User: The surface this binder covers combines a helical face, bearing both charged and hydrophobic side chains, with a largely hydrophobic C-terminal tail. It belongs to prebacteriocin from Loigolactobacillus rennini.

The target is: MAVMAKQAKAEQLMAQLSAAYSDSVVKRLPILRDYLLKAASGLNRSGDAALVASKLYQKLALYQSVHKQAMPPAIALLQQQLKKQALKYDATAIIATLFPFWL

The starting minibinder, 94 residues long, is: DDDEEAVVRIQIKFTVGGGQVYKIEIIVRGSKNIAKAIINIVKIYYVELKRAKDEDEVREILRDFYEDLREVARLGGLSILIRDTFEVDRELLQ

Structure prediction before any mutation:
């Protein structure tokens, strides 16, 4: 039962990535296209949807911050989907105590 | 606000399998808000690294980790220096 739930989450995320990748606007944006391909590759390797969603969500947030443009609608939809899965990851709180040092 | 420049030094240490200790130092120079995004990415990879079962898995995770850091640095216009004390970086990078 738990194994099937994990596989279903991974299959769901793969479908979400594929849908975003298929968008005609996204196909013309090589950085975003590369992010989606790398996310799919990581998902195939690990099967861990929450981890993959967390990584991609942070990379997309940075992309949006730097470009100061509206994200393509397909990516905006993906961001909302990733946020739901990333939130579960954050709630499990295996966050290491990382302390940045300011100089 | 996001124009404020900062230098952030991040140190992570973790142990894998038979007690092999990995130490990684990341020094980021650039926009404060974008440097914070780097910290968030480091936190996620740290969770994954702590779960690694053996050295081969660590190498695969570090390859992805360092690649992501360089791409984010290029996108954000940041200066990033990565040092690791077990020379994994030299084996993963060419």
């Amino acid at each position: 039962m738990a194994v099937m739930a994990k596989q279903a989450k991974a299959e769901q995320l793969m479908a979400q990535l594929s849908a975003a990748y298929s968008d005609s606007v996204v196909k013309r944006l090589p950085i975003l296209r590369d992010y989606l391909l790398k996310a799919a590759s990581g998902l195939n390797r690990s099967g861990d949807a929450a981890l993959v969603a967390s990584k991609l969500y942070q990379k997309l947030a940075l992309y949006q911050s730097v470009h100061k443009q509206a994200m393509p609608p397909a990516i905006a939809l993906l961001q909302q989907q990733l946020k739901k899965q990333a939130l579960k990851y954050d709630a499990t709180a295996i966050i290491a105590t990382l302390f940045p040092f300011w100089l | 606000d996001d124009d404020e420049e900062a230098v952030v030094r991040i140190q992570i240490k973790f142990t894998v399998g038979g007690g092999q200790v990995y130490k990684i130092e990341i020094i980021v120079r650039g926009s404060k808000n974008i440097a914070k995004a780097i910290i968030n990415i480091v936190k996620i990879y740290y969770v994954e690294l702590k779960r690694a079962k053996d050295e081969d898995e660590v190498r695969e995770i570090l390859r992805d980790f360092y690649e992501d850091l360089r791409e984010v640095a290029r996108l954000g216009g940041l200066s990033i220096l990565i040092r690791d004390t077990f020379e994994v970086d030299r084996e993963l990078l060419q």

How should I read the comparisons?

Reply: Every structure and change in binding here is computed, not measured. Each mutant is made from the best design so far and compared with it.

User: The binder's Ile34, in its first helix, rests against target Leu62. Does I34H compromise binding?

Reply: No, it's a predicted improvement, and it is carried forward. His34 keeps target Leu62 and also reaches Val66. Elsewhere, binder Asn40 hydrogen-bonds to target Gln58, and binder Glu71 pairs with target Lys59. Broader coverage of this helix may explain the gain.

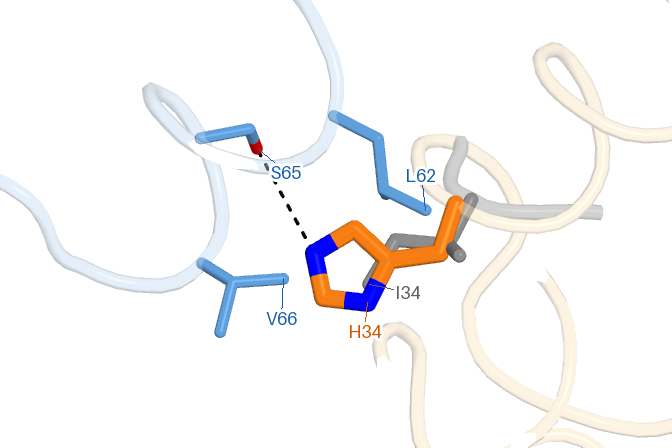
I34H, with the old side chain gray, the new one orange, and target Leu62, Ser65 and Val66 blue. Each close-up shows one of several predicted models, with close polar atoms joined by dashes; a bond that most other predictions lack is treated as absent in the text.

User: Binder Gln11, in the first strand, grazes target Thr97 and Leu98, while Tyr46 in the binder's first helix has no steady partner. True or false: Q11R with Y46E weakens binding.

Reply: False; predicted binding barely shifts, and neither mutation is kept. Neither new side chain settles on the target, so apparently little is lost or gained.

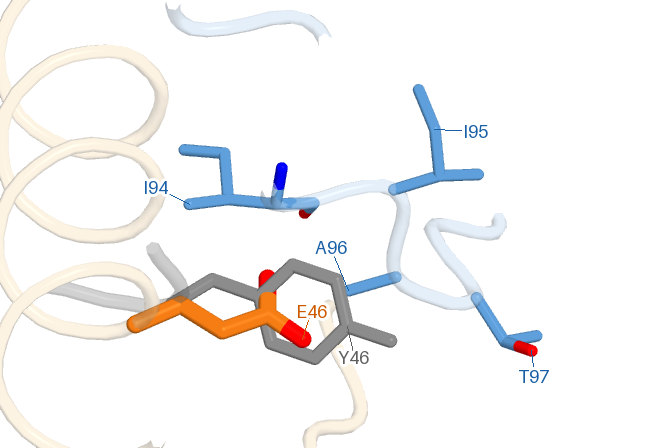
Y46E, with target Ile94, Ile95, Ala96 and Thr97.

User: Binder Glu48 touches target Leu51 and forms a salt bridge with Lys55. Asp64, in the binder's second helix, pairs with target Arg45. Is E48Y with D64W an improvement?

Reply: No, a large predicted regression. The mutant cannot be placed reliably on the target, so its contacts are unknown. Trading two acids for bulky aromatics plausibly spoils the charge match.

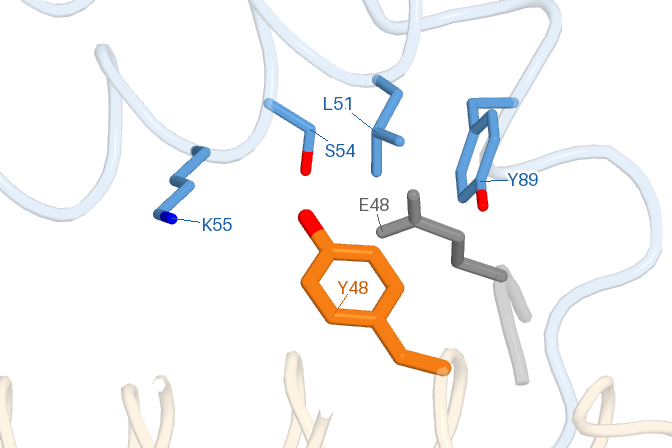
E48Y, with target Leu51, Ser54, Lys55 and Tyr89.

User: In the binder's first strand, Glu5 has no stable contact and Val7 brushes target Phe101. Binder Ile44 lies against target Ser54, Lys55 and Tyr89. Do E5L, V7K and I44V compromise binding?

Reply: No, predicted binding improves, and all three are kept. Leu5 meets target Phe101, Lys7 lies against target Phe99, and Val44 retains target Ser54 and Lys55. Binder Lys7, Arg9 and Gln11 now form backbone hydrogen bonds with target Phe99, Thr97 and Ile95, respectively. This strand pairing probably drives the gain, though no single mutation can be credited.

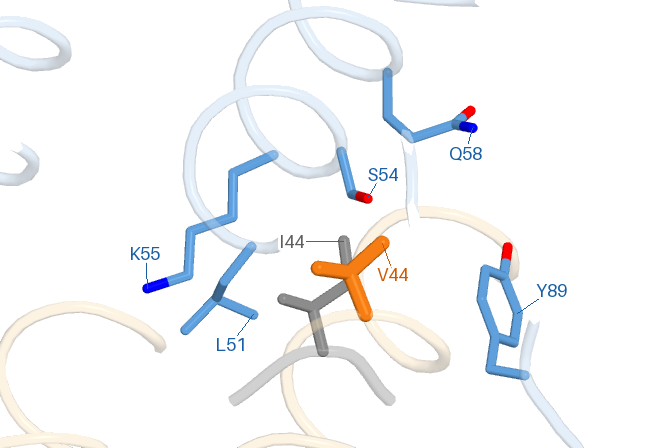
I44V, with target Ser54, Lys55, Gln58 and Tyr89.

User: Besides that backbone bond, binder Arg9 touches target Phe99. Binder Asn40 and Val72 contact target Gln58 and Leu62, respectively. True or false: R9T, N40D and V72A together weaken binding.

Reply: True, the mutant is predicted to be weaker. Asp40 still meets target Gln58, but Ala72 hardly reaches target Leu62, and binder positions 7, 9 and 11 lose their backbone bonds. Both the unpaired strand and the thinner packing could contribute.

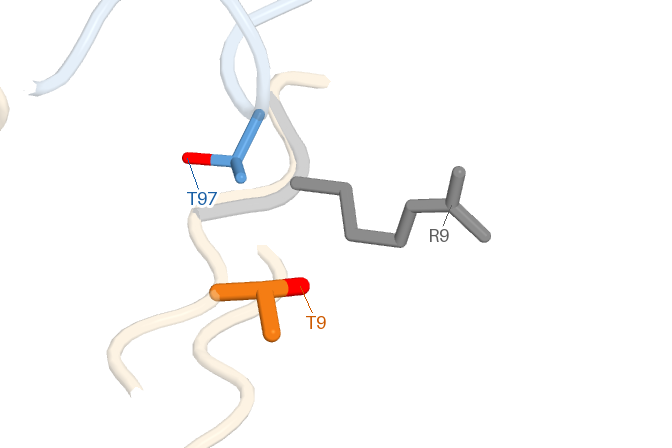
R9T, with target Thr97 and the old binder laid onto the new pose.

User: Binder Glu67 and Glu71, in the second helix, both pair with target Lys38, though Glu71 is also near the like-charged target Asp34. Is E67V with E71V an improvement?

Reply: No, computed binding is far worse. Val71 finds target Ile31, Val67 has no lasting contact, and binder Asp64 loses its bridge to target Arg45. A small hydrophobic contact seems a poor substitute for these charge pairs.

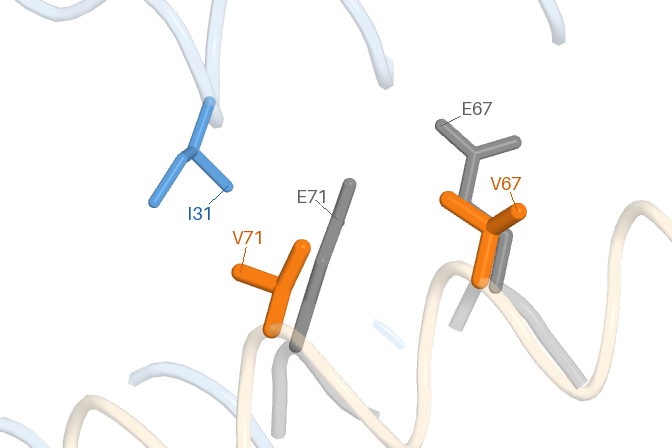
E67V and E71V, with target Ile31 and the old binder overlaid on the new pose.

User: Binder Asp68 lies against target Lys59 and forms a salt bridge with it. Does D68P compromise binding?

Reply: Yes, predicted binding suffers. Pro68 still touches target Lys59 but cannot pair with its charge, and binder His34 shifts off target Leu62. Proline also lacks a backbone amide hydrogen, so it may distort the second helix.

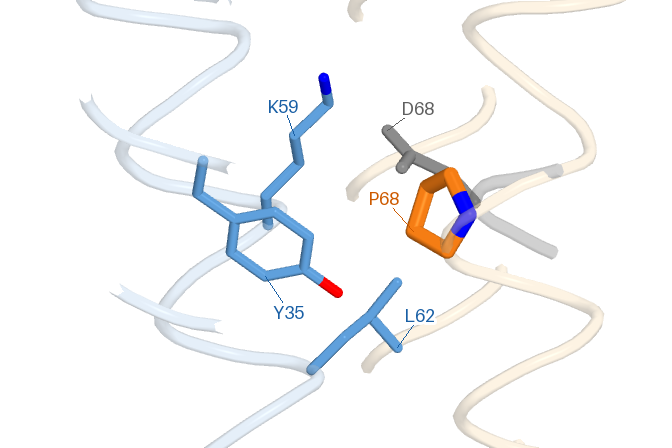
D68P, with target Tyr35, Lys59 and Leu62 and the old binder overlaid on the new pose.

User: Binder Arg51, in the first helix, pairs with target Asp48. True or false: R51S weakens binding.

Reply: False; modelled binding hardly moves, and the best design so far stands. Ser51 makes no steady contact, suggesting that this salt bridge adds little, as often happens when water competes for the charges.

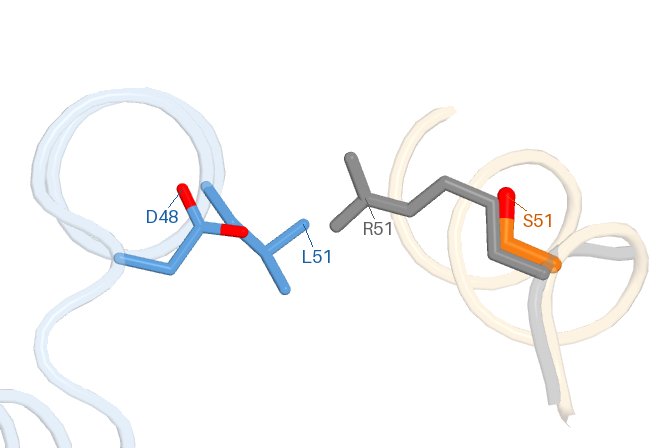
R51S, with target Asp48 and Leu51.

User: Binder Ala6 skims target Leu98, Phe99 and Phe101, and binder Val72 sits against target Leu62. Is A6F with V72Y an improvement?

Reply: No, a large predicted regression. Phe6 still only skims the tail. Tyr72 contacts target Lys59 and Leu62, while binder His34 loses target Leu62 and a hydrogen bond to Ser65. The tyrosine may crowd that patch, although its effect isn't isolated.

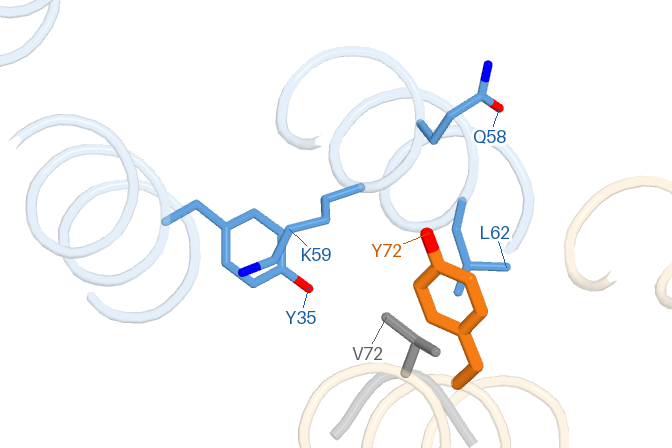
V72Y, with target Tyr35, Gln58, Lys59 and Leu62.

User: Binder Arg9 bonds to the backbone of target Thr97 and leans on Phe99. Gly76, in the binder's second helix, just reaches target Val66. Does R9I with G76A compromise binding?

Reply: No, it's a predicted improvement, and both are carried forward. Ile9 keeps the same contacts, and Ala76 lightly touches target Leu62 and Val66, so contacts explain little. Isoleucine may better suit the hydrophobic tail, and alanine may steady the helix.

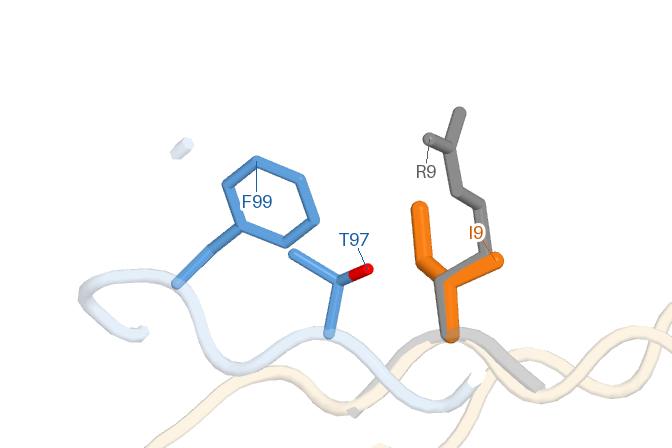
R9I, with target Thr97 and Phe99.

User: Binder Leu5 rests on target Phe101, binder Ala37 grazes target Leu62, and binder Asp68 pairs with target Lys59. True or false: L5F, A37L and D68E together weaken binding.

Reply: True, predicted binding becomes far weaker. Phe5 keeps target Phe101, Leu37 presses on target Ala61 and Leu62, and Glu68 touches target Lys59 without the salt bridge. Binder Lys7 loses target Leu103. Added bulk may shift the fit, but the responsible mutation is unclear.

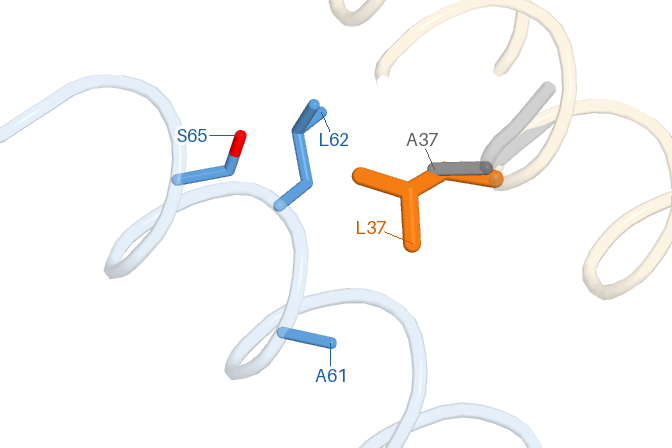
A37L, with target Ala61, Leu62 and Ser65.

User: Is L5K alone, replacing the leucine against target Phe101, an improvement?

Reply: No; predicted binding is neither better nor worse, so Leu5 stays. Lys5 also lies against target Phe101, its hydrocarbon stem presumably standing in for leucine.

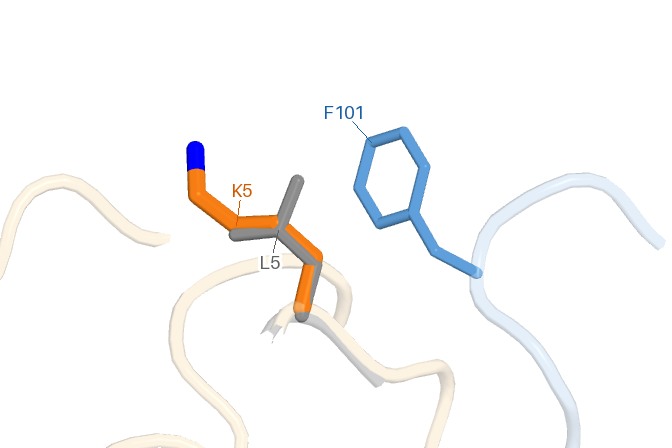
L5K, with target Phe101.

User: Binder Lys7 touches target Phe99 and Leu103 and hydrogen-bonds to both backbones. Binder Asp64 and Asp68 pair with target Arg45 and Lys59, respectively. Do K7T, D64E and D68E compromise binding?

Reply: No, the mutant is predicted to match the best design so far, which stays. Thr7 keeps the backbone bond to target Phe99 and also bonds to the backbone of Phe101. Both longer acids keep their partners, with Glu64 adding target Lys55 and Glu68 taking over target Lys38 from binder Glu67. Preserving strand pairing and charge appears sufficient here.

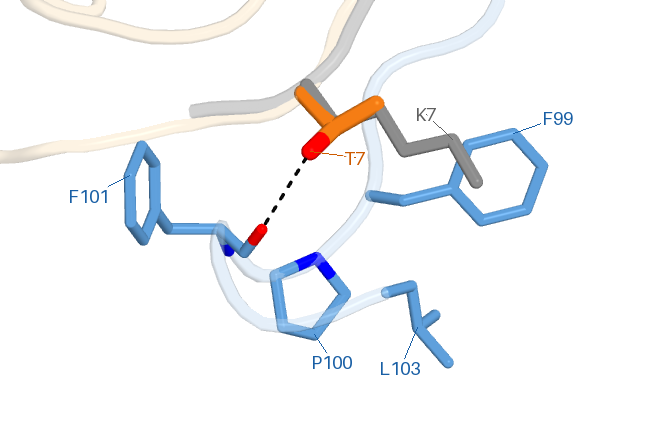
K7T, with target Phe99, Pro100, Phe101 and Leu103.

User: Binder Leu5 and Lys7 together cover target Phe99, Phe101 and Leu103. True or false: L5G with K7R weakens binding.

Reply: True, it is expected to weaken. Neither new residue holds a steady contact, and binder Arg29 loses its hydrogen bond to target Leu103. Glycine offers no side chain and may loosen the strand, though arginine could also contribute.

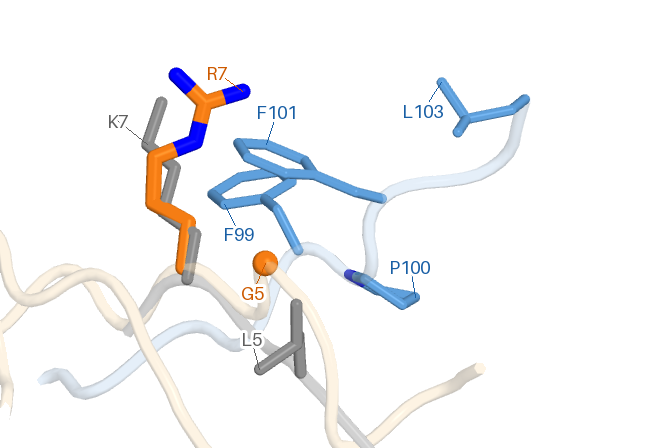
L5G and K7R, with target Phe99, Pro100, Phe101 and Leu103.

User: Binder Glu71 pairs with target Lys38 and sits near Asp34. Is E71W an improvement?

Reply: No; computed binding is about the same, and Glu71 stays. Trp71 finds no stable partner. Losing an attraction and a repulsion together may balance out, particularly with binder Glu67 still available to target Lys38.

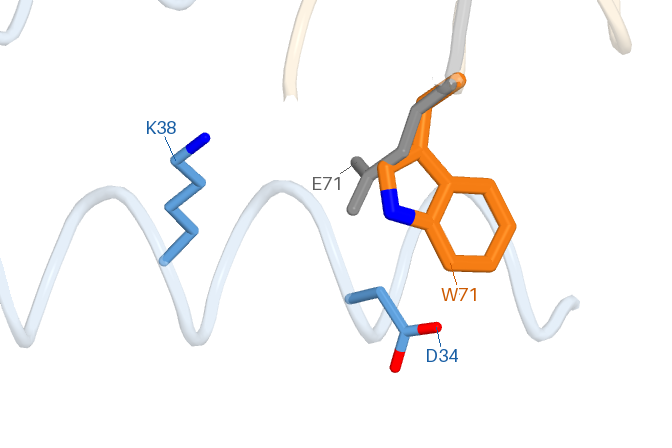
E71W, with target Asp34 and Lys38.

User: Binder Ala6 brushes target Phe99 and Phe101, binder Ile9 holds target Thr97 and Phe99, and binder Glu48 meets target Leu51 and Lys55. Do A6R, I9L and E48Y compromise binding?

Reply: Yes, severely in the prediction. Arg6 has no steady contact, and Leu9 loses the backbone bond, merely grazing target Leu98. Tyr48 hydrogen-bonds to target Asp48 and touches Leu51 and Leu87, but gives up the salt bridge to Lys55. The new contacts probably cannot repay the lost strand and charge pairing.

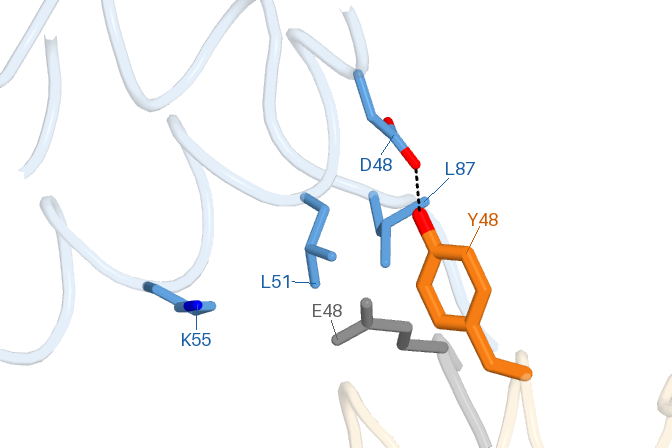
E48Y, with target Asp48, Leu51, Lys55 and Leu87.

User: Binder Arg29, in the second strand, bonds to the backbone of target Phe101 and Leu103. In the binder's first helix, Lys36 touches target Leu98, and Lys43 touches target Tyr89, Ala91 and Ile94. True or false: R29T, K36R and K43H together weaken binding.

Reply: True, predicted binding weakens. Thr29 and Arg36 have no steady contacts, His43 retains only target Ile94, and binder Lys7 loses target Leu103. A looser hold on the tail is the likely cause.

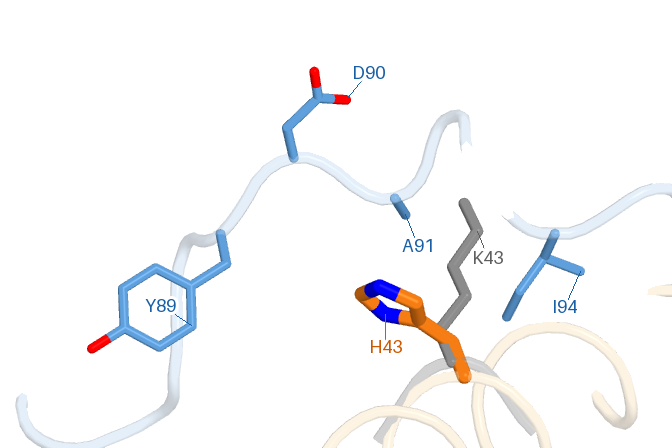
K43H, with target Tyr89, Asp90, Ala91 and Ile94.

User: Which design is best overall?

Reply: The one carrying E5L, V7K, R9I, I34H, I44V and G76A. It is predicted to bind far better than the start, with a confidently modelled interface.

Its sequence is: DDDELAKVIIQIKFTVGGGQVYKIEIIVRGSKNHAKAIINIVKVYYVELKRAKDEDEVREILRDFYEDLREVARLAGLSILIRDTFEVDRELLQ

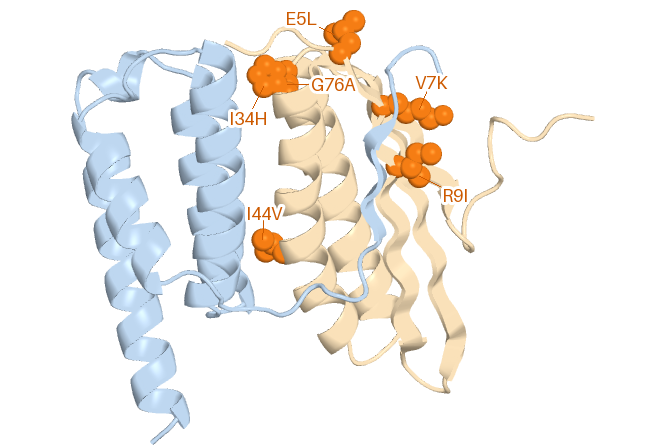
The final complex, with the target pale blue, the binder pale orange, and side chains that differ from the start as orange spheres.

User: What does this target want from a binder?

Reply: The predictions favor a strand that pairs with the target's tail, joining binder positions 7, 9 and 11 to target Phe99, Thr97 and Ile95. On the binder, leucine or lysine suits position 5, lysine or threonine suits 7, and isoleucine or arginine preserves pairing at 9. Long side chains at binder Arg29, Lys36 and Lys43 appear to support that hold.

On the helical face, they favor acids at binder positions 48, 64 and 68, facing target Lys55, Arg45 and Lys59, plus an acid within reach of target Lys38. Binder His34, Val72 and Leu75 cover the patch around target Leu62 and Val66, while binder Arg51 and Glu71 are each replaceable.

They disfavor proline in the second helix, stripping away several acids, added bulk near target Leu62, and changes that unpair the strand. Apart from proline, those warnings come from combined mutations, so they apply more securely to regions than to single residues.